# Mutations in a minibinder against a Hymenobacter four helix bundle protein

The target is a four helix bundle protein from Hymenobacter sp. BRD67.

Target sequence: MVNCPGPKENILRNKSFRFAVRVVGVHQHLTTAKREYVLAKQLLRCGTSVGAMIREAEHAESKADFIHKLAIAQKEINEALYWLELLEATDYLTPPQAQSLRADATELLKLLISSLKTAKTVSRH

Starting binder sequence: MSERLKIFAEHQDLLEKLAVIKATQAKVARRDGKEDSPEAKRTKRTLKVLEGILEEIEEAEEAEQ

This is the structural model for those sequences.
Amino acid sequence: MVNCPGPKENILRNKSFRFAVRVVGVHQHLTTAKREYVLAKQLLRCGTSVGAMIREAEHAESKADFIHKLAIAQKEINEALYWLELLEATDYLTPPQAQSLRADATELLKLLISSLKTAKTVSRH
Amino acid sequence: MSERLKIFAEHQDLLEKLAVIKATQAKVARRDGKEDSPEAKRTKRTLKVLEGILEEIEEAEEAEQ
């Protein structure tokens, strides 16, 4: 079971992939129905990068590399939260749409924070 | 400067370009008599929000200098 993802890591992988799929759908909605391209591109980049970085962390070469990659994922999900805030404030997303996406992003953020805390605590032993 | 504002400041050039686009769209909607359309209302709101963020960035940068 060495190198197998734990339950928390499986949840993180699955939820970040589901979030990426939702972000792709939001991008399609914004570009086709709302003709908004600028903010949509920003959300797509950071929102899909979260899952990509999490997948890279699964293959990290060291504990330090693992922590670094998850820290990048955390930065990307924080940026996604700010673009979702802007899209709601500008009425490109309705409050229910934005709140649902922000709930998913916040859950990922909490999971990333928890995973980073665990990784840093174990290395201190 | 707050962490939220730092993220927007990192994209200041993009937000400024978007504000120009929205100002142009608002002018066209007014010319065409479409000021009341959902699209025109969203454009005007977007411009107002962007102008507020850009002003916050400028004020924060001046306070740091």

All structures and outcomes here are computed rather than measured, and real binding may differ.

## L18Y

On the binder's first helix, L18 rests against target V38 and L39. Tyrosine here is computed to be favorable and is kept. It retains both contacts and adds a hydrogen bond to target E36, so it probably suits a hydrophobic patch with an acidic edge.

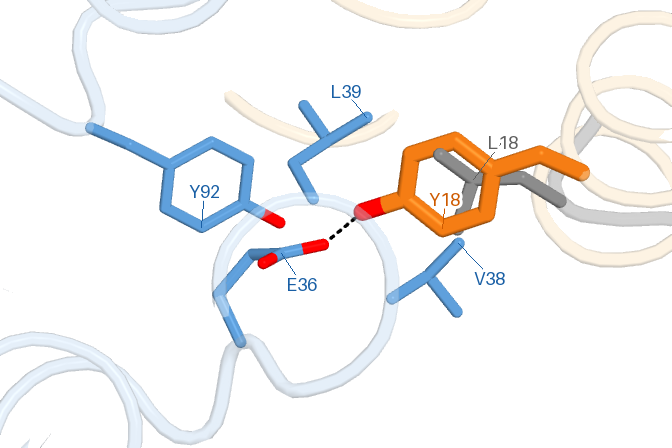
L18Y, with the old side chain gray, the new one orange, and target E36, V38, L39 and Y92 blue. Here and below, any dashes link polar atoms that lie close in one sampled model; the text goes by what most predictions agree on, which may be fewer bonds.

## E10R and R45K

Binder E10 forms a salt bridge with target K75. R45, on the binder's second helix, touches target T90, pairs with D91 and hydrogen bonds to the A89 backbone. The double variant ranks higher, and both mutations carry forward. K45 keeps only the D91 interactions, while R10 puts a positive charge near target K75. These contacts do not explain the gain, and neither mutation can be credited alone.

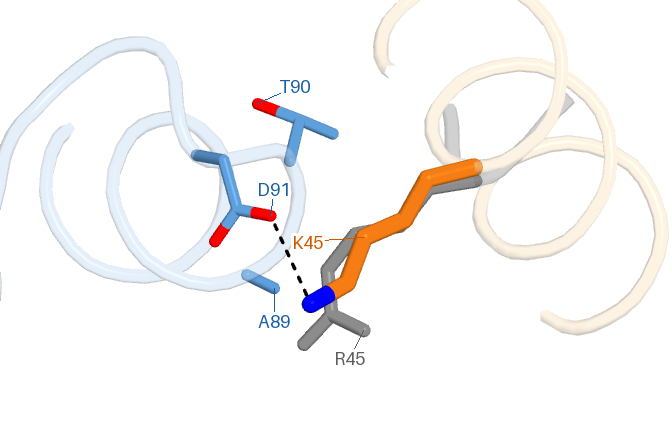
R45K beside target A89, T90 and D91.

## Y18R

Arginine replaces binder Y18, which spans target E36, V38 and L39. Predicted binding is sharply reduced, and Y18 stays. The variant cannot be placed reliably on the target. Although arginine could in principle pair with E36, it may cover the hydrophobic patch poorly.

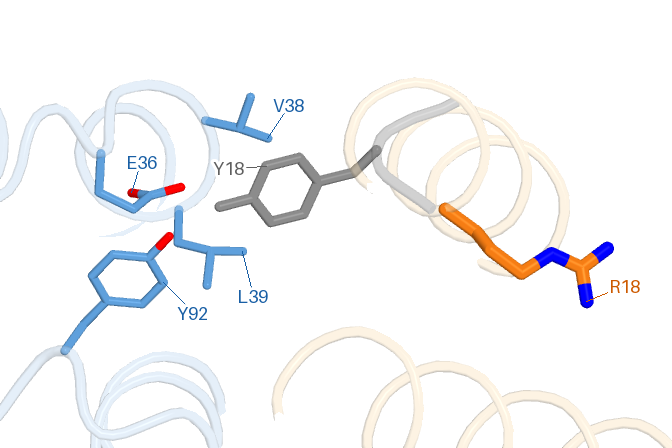
Y18R laid onto the earlier design's pose, with target E36, V38, L39 and Y92.

## R42Y

On the binder's second helix, R42 lies against target Y92, near the like charge of K34. Tyrosine is predicted to be very damaging and is dropped. It hydrogen bonds to target K34 and touches D91 and Y92, while binder K45 gains contact with target T90. The apparently richer interface leaves the loss unexplained.

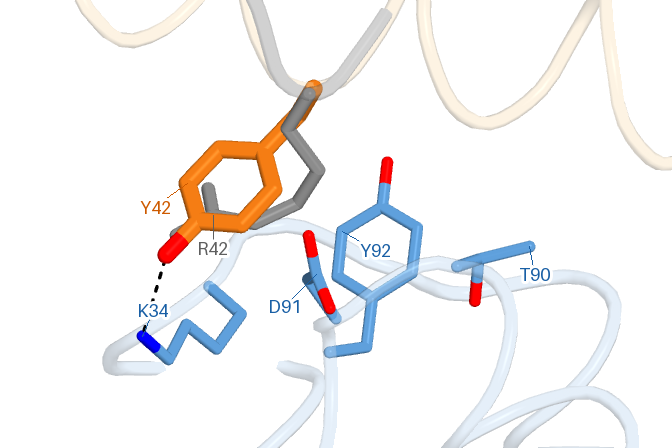
R42Y among target K34, T90, D91 and Y92.

## K45M

Binder K45 makes a salt bridge with target D91. With methionine, predicted affinity is much lower, so lysine remains. M45 touches target T90 instead, and this uncharged contact probably cannot make up for the lost ion pair.

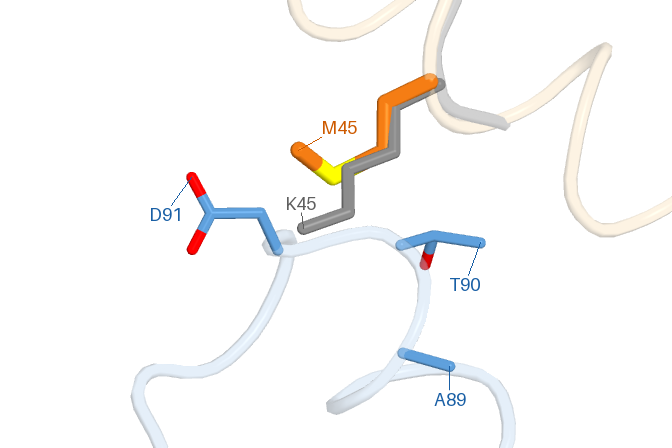
K45M with target A89, T90 and D91.

## L14Y

L14, on the binder's first helix, sits against target V38 and Q42. The tyrosine variant ranks lower and is set aside. Y14 keeps both neighbors and hydrogen bonds to the V38 backbone, but binder F8 loses contact with target W83. The larger ring may disturb how the helix sits.

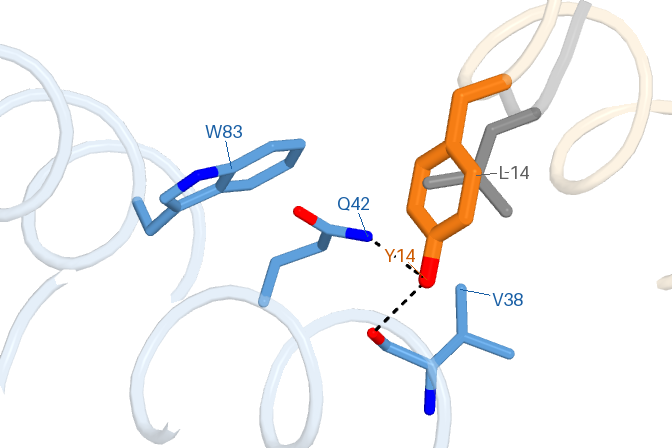
L14Y near target V38, Q42 and W83.

## Y18Q

This mutation exchanges binder Y18, the partner of target E36, V38 and L39, for a smaller polar side chain. It is computed to be strongly unfavorable and is not kept. Q18 touches only V38, suggesting that glutamine supplies neither the ring's broad surface nor its reach toward E36.

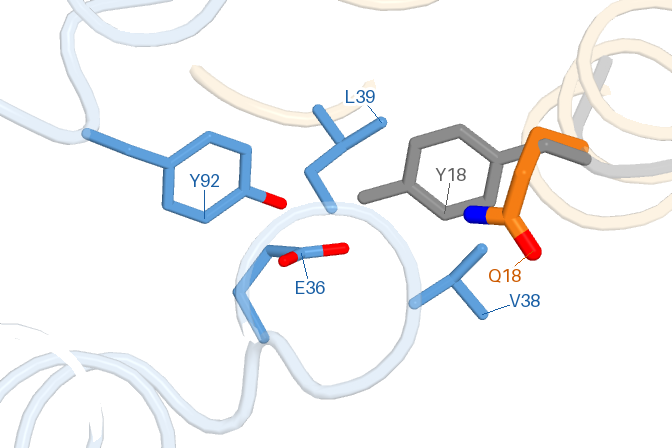
Y18Q facing target E36, V38, L39 and Y92.

## R4E and Y18F

Early in the binder's first helix, R4 touches target Y82 and pairs with E85, while binder Y18 hydrogen bonds to target E36. Mutating both greatly reduces predicted binding, and neither change is retained. E4 still meets Y82, and F18 still covers V38 and L39, but the salt bridge and hydrogen bond are gone. Either loss could be responsible, so the value of the tyrosine hydroxyl is not isolated.

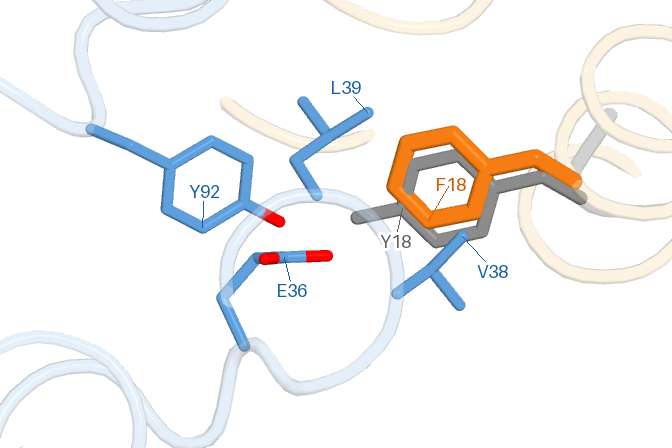
Y18F with target E36, V38, L39 and Y92.

## L15F and K45H

Binder L15 leans on target W83 from the first helix, and binder K45 pairs with target D91. This variant ranks lower than the best design so far and is dropped. F15 reaches target W83 and L86, while binder F8 loses W83. H45 trades the salt bridge for contact with target T90 and a hydrogen bond to the A89 backbone. Losing the ion pair is a plausible cost, as with K45M, though L15F may contribute.

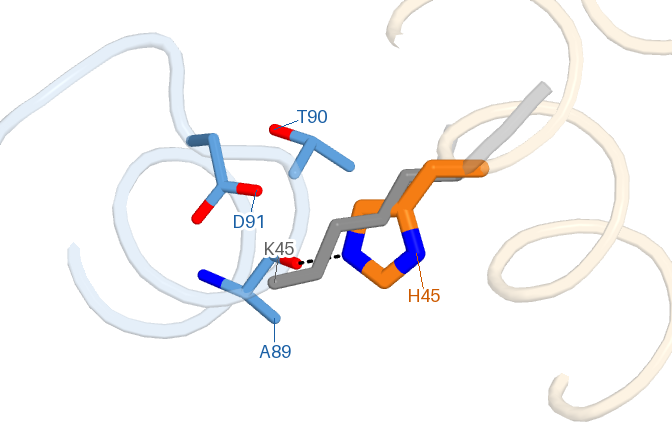
K45H beside target A89, T90 and D91.

## E3Y and R42F

Near the binder's N terminus, E3 only grazes target Y82, while binder R42 contacts target Y92. The two mutations together are predicted to be highly damaging and are discarded. Y3 meets target N78, F42 touches D91 in place of Y92, and binder F8 loses target W83. Given R42Y, removing the arginine is a likely cause, but E3Y is not tested alone.

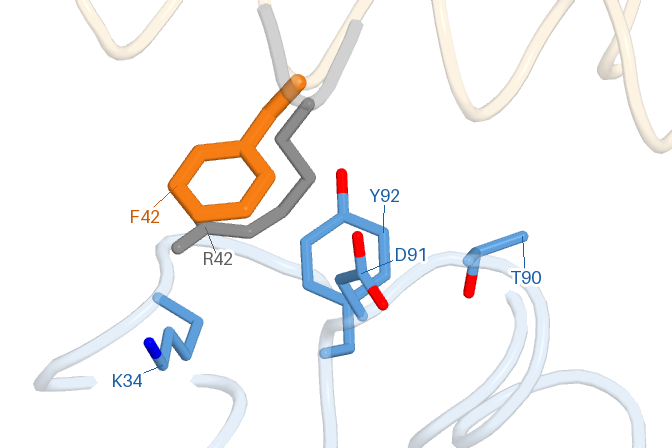
R42F among target K34, T90, D91 and Y92.

## Y18I

Isoleucine puts a branched hydrophobic side chain where binder Y18 meets target E36, V38 and L39. The variant ranks far lower, leaving Y18 in place. No dependable binding arrangement emerges, so its contacts are unknown. Hydrophobicity alone appears insufficient here.

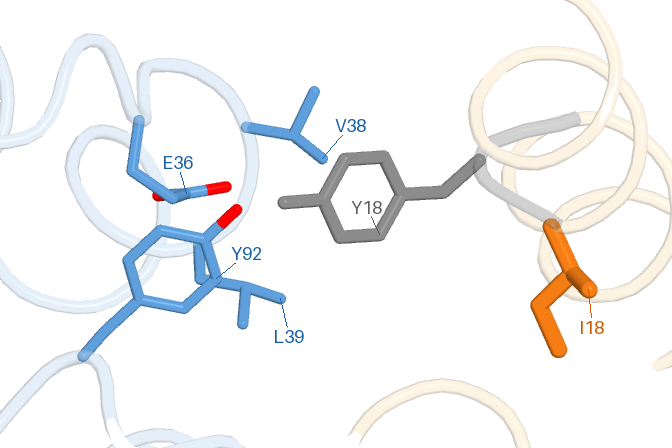
Y18I laid onto the earlier design's pose, with target E36, V38, L39 and Y92.

## F8P

F8, on the binder's first helix, nestles among target Y82, W83 and L86. With proline, predicted binding is improved, making this the best design so far. P8 touches only Y82, and binder R4 loses both its contact with target Y82 and its salt bridge to E85. The contacts do not account for the gain. Proline often bends or interrupts a helix, so it may reposition the binder's N terminus helpfully.

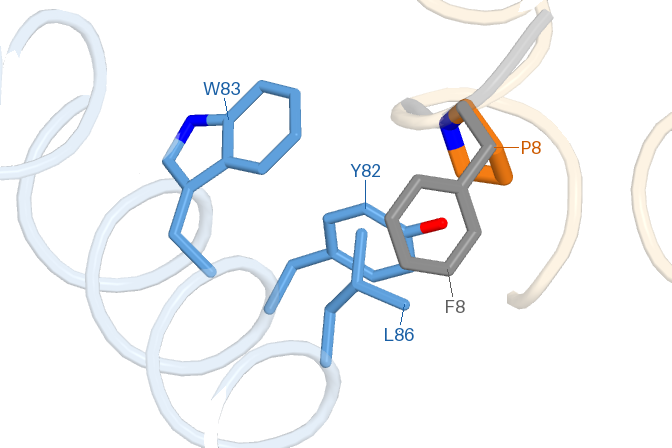
F8P against target Y82, W83 and L86.

## L14F

Phenylalanine replaces binder L14 next to target V38 and Q42. Predicted affinity is far lower, and leucine is retained. F14 adds contacts with target L39 and W83, but binder I7 loses target E79. As with L14Y, a ring gains local contacts while one elsewhere on the helix disappears, suggesting that the site has limited room.

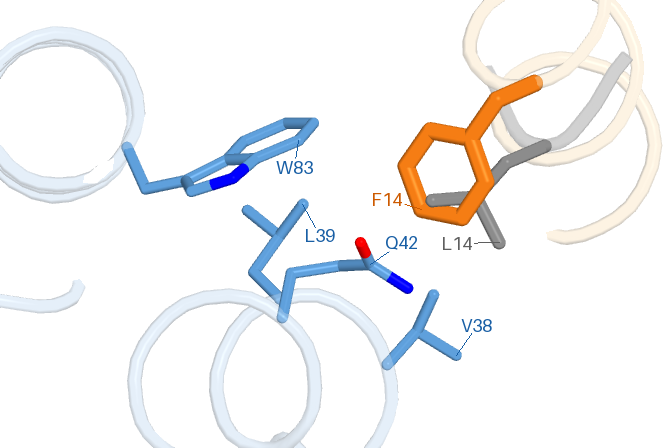
L14F with target V38, L39, Q42 and W83.

## I53L

On the binder's second helix, I53 only brushes target Y82 and L86. Leucine is predicted to be tolerated, with essentially no change, and is not adopted. L53 makes just a glancing contact with Y82, so the position is probably too peripheral for this conservative swap to matter.

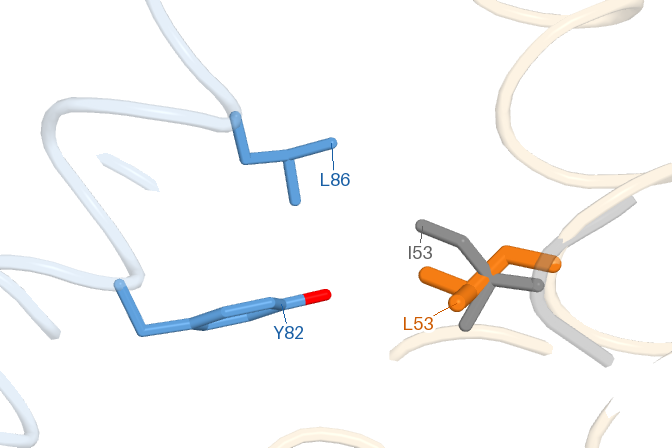
I53L near target Y82 and L86.

## R42Q

In the best design so far, binder R42 touches target D91 and Y92 and remains close to K34. Glutamine is computed to be very unfavorable, so arginine stays. It keeps Y92 and hydrogen bonds to the target T90 backbone but loses D91. Farther away, binder I7 and P8 lose target E79 and Y82, respectively. Every replacement tried here removes a positive charge near the acidic D91, which may be the shared cost, although no salt bridge is modelled for R42.

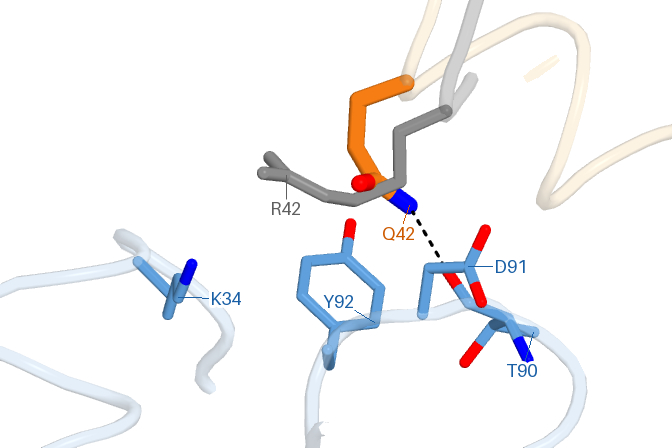
R42Q among target K34, T90, D91 and Y92.

## P8F and H11N

Binder P8 touches target Y82, and H11, a turn along the same helix, hydrogen bonds to target E79 and rests on W83. Restoring phenylalanine while introducing asparagine ranks much lower, and neither mutation is kept. F8 recovers its earlier contacts and binder R4 its salt bridge, while N11 retains W83 but loses the bond to E79. Undoing F8P probably explains some of the drop, and the missing hydrogen bond may add to it.

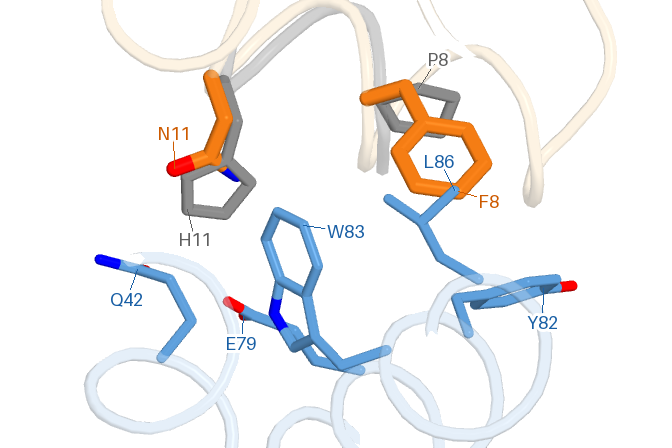
H11N and P8F with target Q42, E79, Y82, W83 and L86.

## The design with F8P, E10R, L18Y and R45K

The best design overall carries these four mutations. It ranks far higher than the starting binder, and its interface is predicted with confidence.

Final binder sequence: MSERLKIPARHQDLLEKYAVIKATQAKVARRDGKEDSPEAKRTKKTLKVLEGILEEIEEAEEAEQ

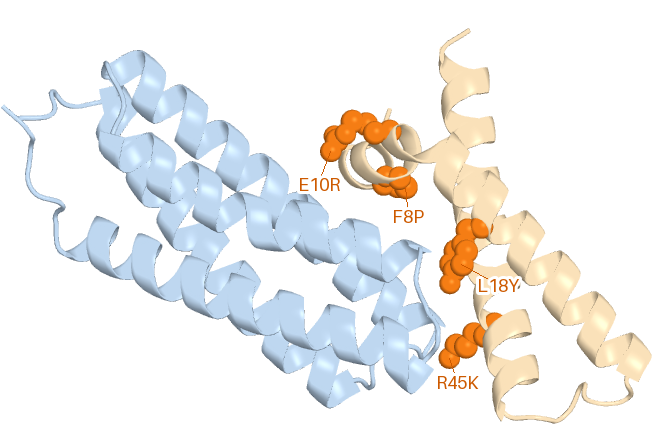
The final complex, with the target pale blue, the binder pale orange and side chains that differ from the start as orange spheres.

## What the predictions favor

On the binder's first helix, the predictions favor tyrosine at 18, covering target V38 and L39 while bonding to E36, and leucine at 14, against target V38 and Q42. Proline is preferred to phenylalanine at 8. Binder H11, which bonds to target E79, seems worth keeping, though it is never changed alone, and R10 is supported only together with K45.

On the second helix, they favor positive side chains facing the target loop at D91 and Y92: arginine at 42 and lysine at 45. Binder I7, L15, K22, T46 and V49 complete the interface, but their individual preferences are untested.

The changes to avoid are aromatic rings at binder position 14, arginine, glutamine or isoleucine at 18, and neutral replacements at 42 or 45. Extra contacts alone are a poor guide on this target, since several variants gain them while predicted binding falls.